The target is a spore coat protein from Clostridia: MAGNNNLSPHESLELTELLNSNLIVAKKLQANMSMVQDVDLKSYMDRCLTTKKNCIKAIQGFSGANEDNNFQNL

Starting nanobody, numbered sequentially: QVQLVESGGGLVQPGGRLRLSCAASGFFFQVKVDQWYRQSPGTERELVAAIVIKSSPLDYGDSVKGRFTISRDNAKTTVYLEMNSLKPEDTATYYCSAQYGVKDYWGRGTQVTVSS

In silico complex, binder last:
């Protein structure tokens, strides 16, 4: 709607699914990185993890700002 | 087949301005997170700005806060980075990224050089 960032039910579901997908990947990266000895692979995994964290933060910030009340979704 | 193509980079003097564009093709505009990253030789890639869906800009890197603005034109499936008060420290390759599902989509980058 004009001047309003309300989500349709479809958009809300897709955003939740995107958040969950990024959380799953981030958790897997965190769990596996401590076991990795290859410096180059560990660096790549760390870059991927950082990207996923940035995406999660963006989604969480949007969810809080998009409500009438300050609201944390996660 | 999703493709992201950055444009608008170039050489500019300190204090100047540029507008970067990230056009998406082969991808129907949907719920996603769009981001701009930058990287200079010998440094780690850093987040510049992020925007979710059709809403206001959400977050900026500390070094660009107040100078850069991210926005999205939903009708054209294009994401922008408006860059003002450019400094030599902003010299980098700028990449756009889109997050959808488990996939990360990245552009090839556009060079921004700030030098007198």
């Amino acid at each position: 709607m004009a001047g309003n960032n309300n989500l349709s039910p479809h958009e809300s579901l897709e955003l939740t699914e995107l958040l969950n997908s990024n959380l799953i990947v981030a958790k897997k990266l965190q769990a596996n990185m401590s076991m990795v000895q290859d410096v180059d692979l560990k660096s790549y995994m760390d870059r991927c993890l950082t990207t996923k964290k940035n995406c999660i933060k963006a989604i969480q910030g949007f969810s809080g700002a998009n409500e009438d009340n300050n609201f944390q979704n996660l | 087949q999703v493709q992201l193509v950055e444009s608008g980079g170039g050489l500019v003097q300190p204090g100047g301005r540029l507008r970067l564009s990230c056009a998406a093709s082969g991808f129907f505009f949907q719920v996603k997170v769009d981001q701009w990253y930058r990287q200079s030789p010998g440094t780690e890639r850093e987040l510049v700005a992020a925007i979710v869906i059709k809403s206001s800009p959400l977050d900026y890197g500390d070094s660009v806060k107040g100078r850069f603005t991210i926005s999205r034109d939903n009708a054209k499936t294009t994401v922008y980075l408006e860059m003002n008060s450019l400094k030599p420290e902003d010299t980098a390759t700028y990449y756009c990224s889109a997050q959808y599902g488990v996939k990360d989509y990245w552009g090839r980058g556009t060079q921004v050089t700030v030098s007198s």

All structures and outcomes here are computed rather than measured, with each replacement judged from the predicted interface.

## Step 1

Problem: The binder receives Ser55Arg in CDR2 and Gln99Leu in CDR3. Ser55 grazes target Asn5 and Phe62, while Gln99 rests on target Cys55. What happens?

Solution: Predicted binding is improved, and this becomes the baseline. Leu99 reaches target Leu18, Asn22 and Cys55, while Arg55 finds no lasting partner. Binder Lys54 loses its salt bridge to target Glu11, but leucine's added packing probably compensates.

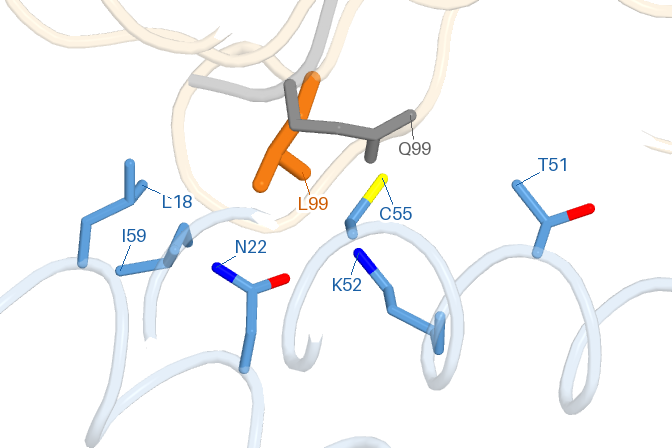
Gln99Leu near target Leu18, Asn22 and Cys55, with the old side chain gray, the new orange and the target blue. The close-ups each come from a single predicted structure, whose polar contacts are dashed; the description keeps to bonds found in a majority of the models.

## Step 2

Problem: Binder Val31 in CDR1 has no stable contact, and the backbone of CDR3's Gly101 hydrogen-bonds to target Asn22. How do Val31Asp and Gly101Leu fare?

Solution: The pair is predicted to be severely damaging and is dropped. No reliable complex emerges, so charge repulsion at 31 and crowding at 101 are only possibilities.

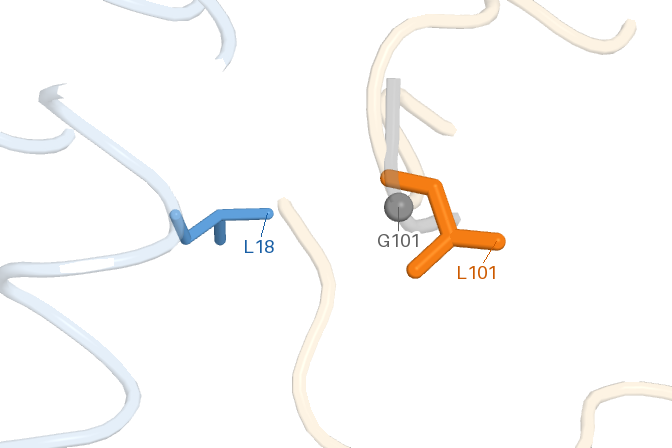
Gly101Leu overlaid on the baseline pose beside target Leu18.

## Step 3

Problem: Binder Lys32 in CDR1 brushes target Leu18. CDR3's Val102 contacts target Ser21 and Val25, and its backbone hydrogen-bonds to target Lys52. What follows from Lys32Arg and Val102Ala?

Solution: Predicted affinity decreases, so the baseline stays. Arg32 behaves like the lysine. Ala102 keeps the backbone bond but loses both packing partners, suggesting that alanine is too small.

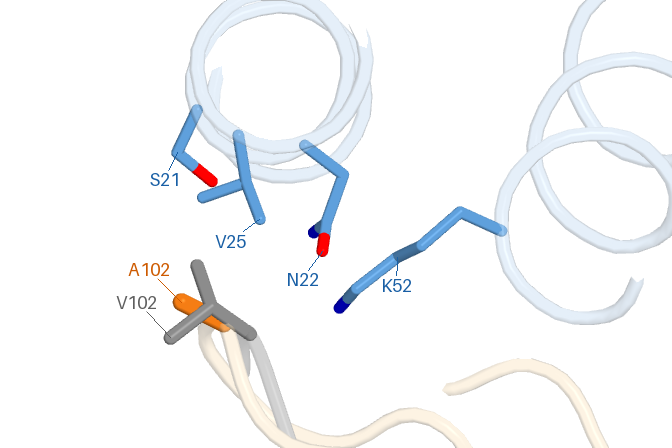
Val102Ala with target Ser21, Val25 and Lys52.

## Step 4

Problem: In CDR3, Leu99 touches target Leu18, Asn22 and Cys55, while binder Lys103 skims target Lys52. What do Leu99Gln and Lys103Leu do?

Solution: Predicted binding is reduced, and neither is kept. Leu103 has no regular partner. Gln99 retains target Cys55 and hydrogen-bonds to target Lys52, which apparently cannot repay the lost packing.

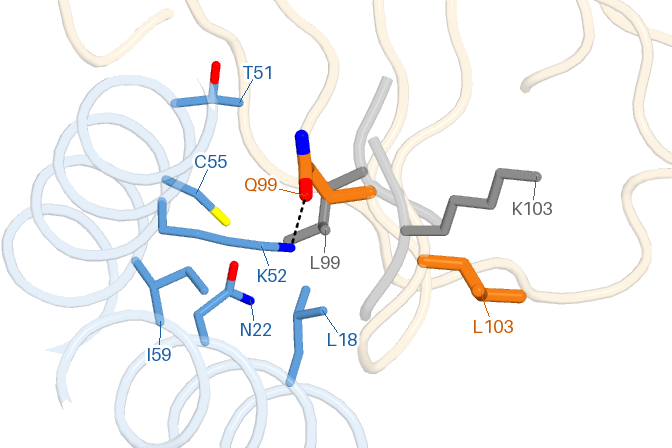
Leu99Gln and Lys103Leu with target Leu18, Lys52 and Cys55.

## Step 5

Problem: Ser56Gly alters a CDR2 residue lying against target Phe62, and Leu99His alters the leucine spanning target Leu18 and Cys55. What is the effect?

Solution: The combination is predicted to be damaging and is set aside. Gly56 loses target Phe62, although binder Arg55 picks it up, and His99 keeps only target Cys55. A polar ring may suit this largely nonpolar patch less well than leucine.

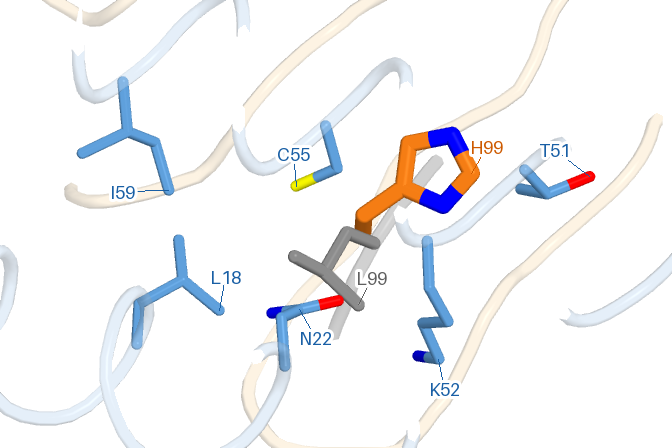
Leu99His among target Leu18, Asn22 and Cys55.

## Step 6

Problem: CDR2's Val52 sits against target Ala58 and shares target Phe62 with binder Ser56. How does the design respond to Val52Tyr and Ser56Asp?

Solution: Modelled affinity decreases, and the baseline stands. Tyr52 meets target Glu11 and Leu15 and hydrogen-bonds to target Glu14, while Asp56 hardly reaches target Phe62. The binder shifts, possibly to accommodate the ring, and its framework Tyr37 loses a hydrogen bond to target Asn54.

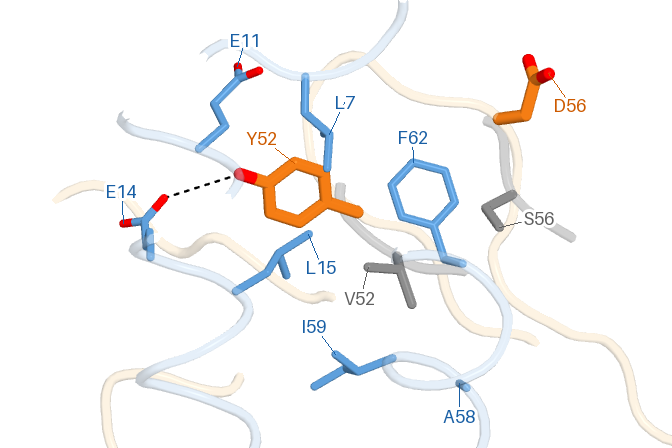
Val52Tyr and Ser56Asp with target Glu11, Glu14, Leu15 and Phe62.

## Step 7

Problem: Binder Gly101 bonds to target Asn22, and its neighbor Val102 covers target Ser21 and Val25. What comes of Gly101Ser and Val102Ile?

Solution: Predicted binding is essentially unchanged, and the baseline is retained. The packing and both backbone hydrogen bonds persist, probably because serine is small and isoleucine, like valine, is branched and nonpolar.

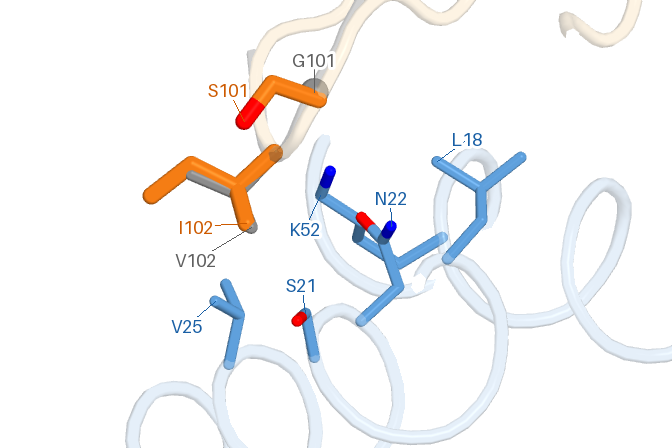
Gly101Ser and Val102Ile with target Ser21, Asn22 and Val25.

## Step 8

Problem: Val52Ile enlarges the binder side chain on target Ala58 and Phe62, and Val102Ser shrinks the one on target Ser21 and Val25. What results?

Solution: Predicted affinity decreases sharply, and both are discarded. There is no dependable pose to inspect. Serine may forfeit packing as alanine does, but crowding at 52 could also contribute.

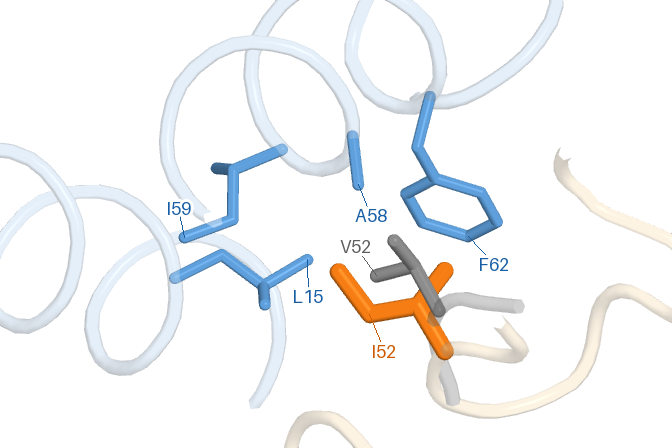
Val52Ile near target Leu15, Ala58 and Phe62.

## Step 9

Problem: Binder Ser56 touches target Phe62, and binder Leu99 lies between target Leu18 and Cys55. How do Ser56Asp and Leu99Trp perform?

Solution: They are predicted to be highly damaging and are not adopted. The binder cannot be placed with confidence. Tryptophan may be too bulky, though Asp56 also appears in the decline at step 6.

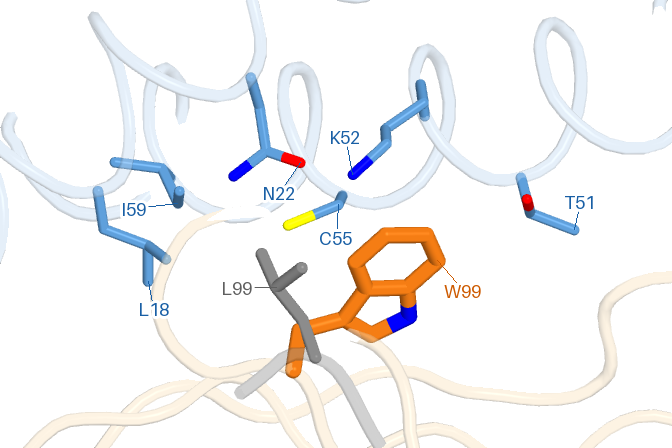
Leu99Trp with target Leu18, Asn22 and Cys55.

## Step 10

Problem: Binder Lys32 touches target Leu18 lightly, and binder Leu99 does so more fully. What if Lys32Arg accompanies Leu99Gln?

Solution: Expected binding is reduced, leaving the baseline in place. Arg32 still grazes target Leu18, and Gln99 again trades packing for a bond to target Lys52. The pose shifts, and binder Val102 loses its own bond to that lysine. The resemblance to step 4 points toward glutamine as the cause.

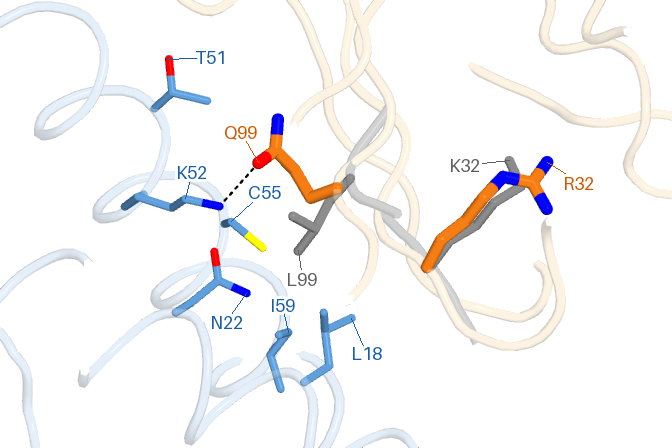
Leu99Gln and Lys32Arg with target Leu18, Lys52 and Cys55.

## Step 11

Problem: CDR3's Asp104 touches target Thr51 and forms a salt bridge with target Lys52, which also bonds to binder Val102. What do Val102Thr and Asp104Pro bring?

Solution: Predicted binding is greatly reduced, so the pair is dropped. No trustworthy pose remains. Proline removes the charge and constrains the backbone, while threonine adds polarity, and either might be responsible.

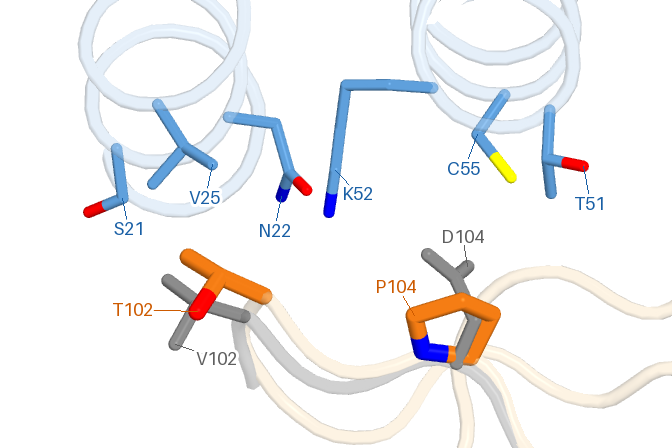
Val102Thr and Asp104Pro with target Val25, Thr51 and Lys52.

## Step 12

Problem: Binder Lys32 skims target Leu18, and CDR2's Ile53 leans on target Leu15 and Phe62. Where do Lys32Gln and Ile53Ala lead?

Solution: Predicted affinity increases, and both enter the baseline. Gln32 remains peripheral, while Ala53 touches target Leu7. Binder Val31 and Lys54 regain target Glu11, and binder Val52 regains target Leu15. The smaller residue at 53 may let its neighbors settle closer.

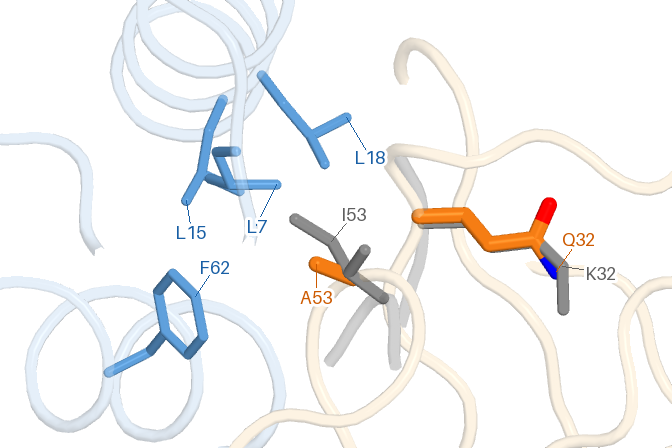
Ile53Ala and Lys32Gln with target Leu7, Leu15, Leu18 and Phe62.

## Step 13

Problem: Binder Ala53 contacts target Leu7, and binder Asp104 pairs with target Lys52. What is expected of Ala53Ser and Asp104Phe?

Solution: Computed affinity decreases steeply, and neither is carried forward. Without a credible pose the cause is uncertain, but phenylalanine cannot supply the salt bridge.

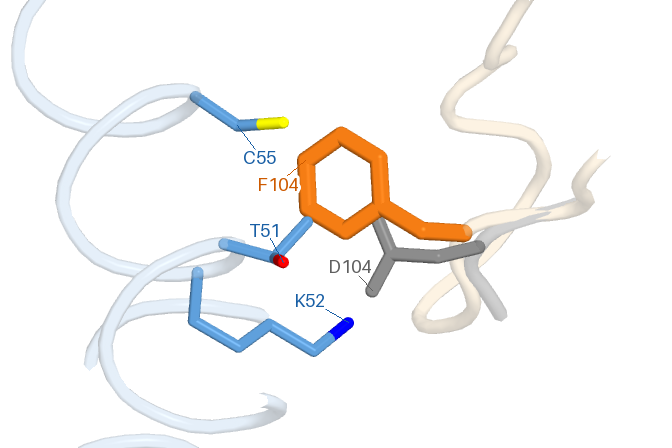
Asp104Phe overlaid on the baseline pose near target Thr51, Lys52 and Cys55.

## Step 14

Problem: In CDR2, Lys54 forms a salt bridge with target Glu11, while binder Leu58 has no consistent contact. How do Lys54Asn and Leu58Glu turn out?

Solution: The pair is predicted to be advantageous and joins the baseline. Neither new residue holds the target, but binder Arg55 now bridges to target Glu11 and lies against target Leu7 and Phe62. Removing the neighboring positive charge may free the arginine for this role.

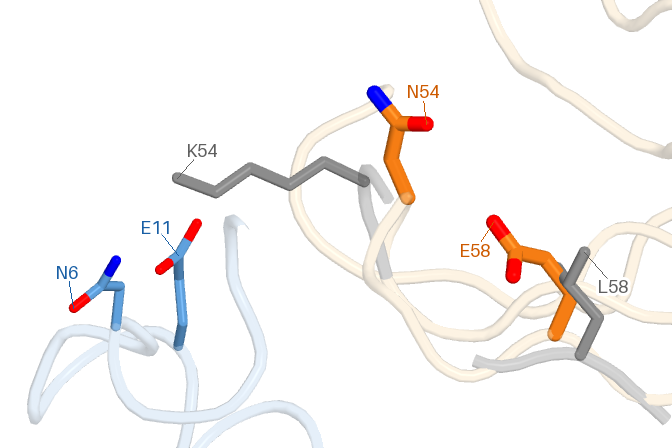
Lys54Asn and Leu58Glu with target Asn6 and Glu11.

## Step 15

Problem: Binder Leu99 still meets target Leu18, Asn22 and Cys55, and binder Asp104 engages target Thr51 and Lys52. What about Leu99Trp with Asp104Gly?

Solution: Predicted binding is strongly reduced, so the baseline holds. No convincing complex forms. Excess bulk at 99 and the missing charge at 104 both fit earlier steps, but cannot be separated.

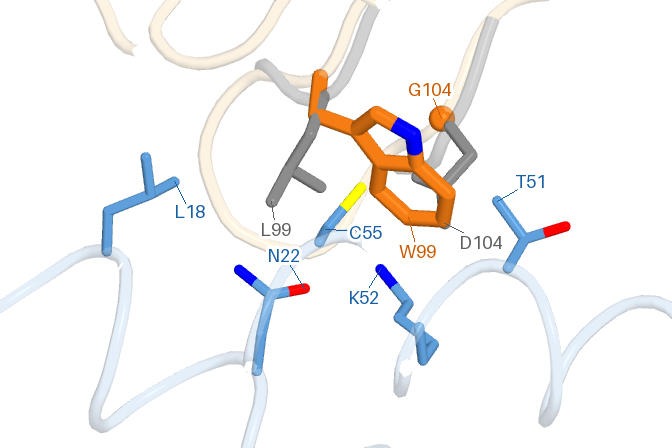
Leu99Trp and Asp104Gly overlaid on the baseline pose near target Leu18, Lys52 and Cys55.

## Step 16

Problem: Binder Val31 contacts target Glu11, Glu14 and Leu15, and binder Arg55 contacts target Leu7, Glu11 and Phe62. What do Val31Leu and Arg55Ile produce?

Solution: They are predicted to be very damaging and are rejected, with no reliable placement of the binder. Losing arginine's salt bridge is a plausible cause, as is crowding by the longer leucine.

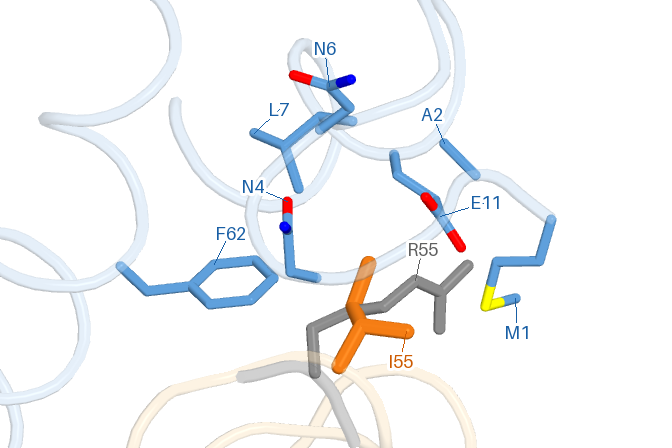
Arg55Ile near target Leu7, Glu11 and Phe62.

## What the predictions favor

The best design comes from step 14, and its predicted binding is much improved over the start. It carries Lys32Gln, Ile53Ala, Lys54Asn, Ser55Arg, Leu58Glu and Gln99Leu: QVQLVESGGGLVQPGGRLRLSCAASGFFFQVQVDQWYRQSPGTERELVAAIVANRSPEDYGDSVKGRFTISRDNAKTTVYLEMNSLKPEDTATYYCSALYGVKDYWGRGTQVTVSS

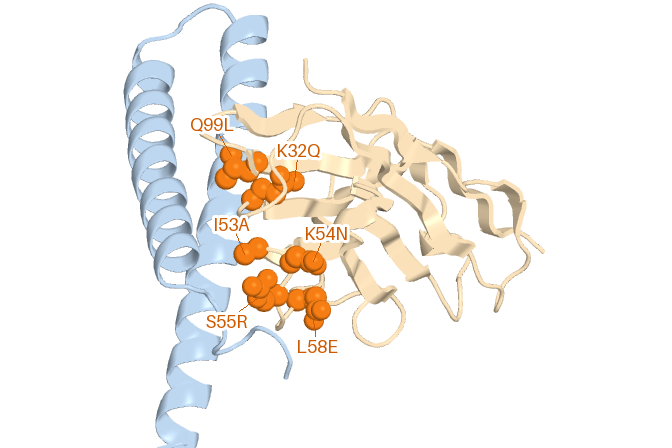
The final complex, with the target pale blue, the binder pale orange and the replaced side chains as orange spheres.

Replacements come in pairs throughout, so individual preferences are inferred. In CDR3, the predictions favor leucine at 99 against target Leu18, Asn22 and Cys55, a small residue at 101, valine or isoleucine at 102 against target Ser21 and Val25, and aspartate at 104 opposite target Lys52.

Elsewhere they favor compact valines at 31 and 52 around target Leu15, alanine at 53, and an arginine at 55 that reaches target Glu11. The final interface also uses binder Val33 on target Ile59, binder Pro57 on target Phe62 and Ala65, framework Tyr37 and Leu47 on target Asn54, and framework Trp106 on target Thr51.

The predictions disfavor designs with polar or bulky residues at 99, smaller or polar ones at 102, larger ones at 52, or no charged partner for target Lys52.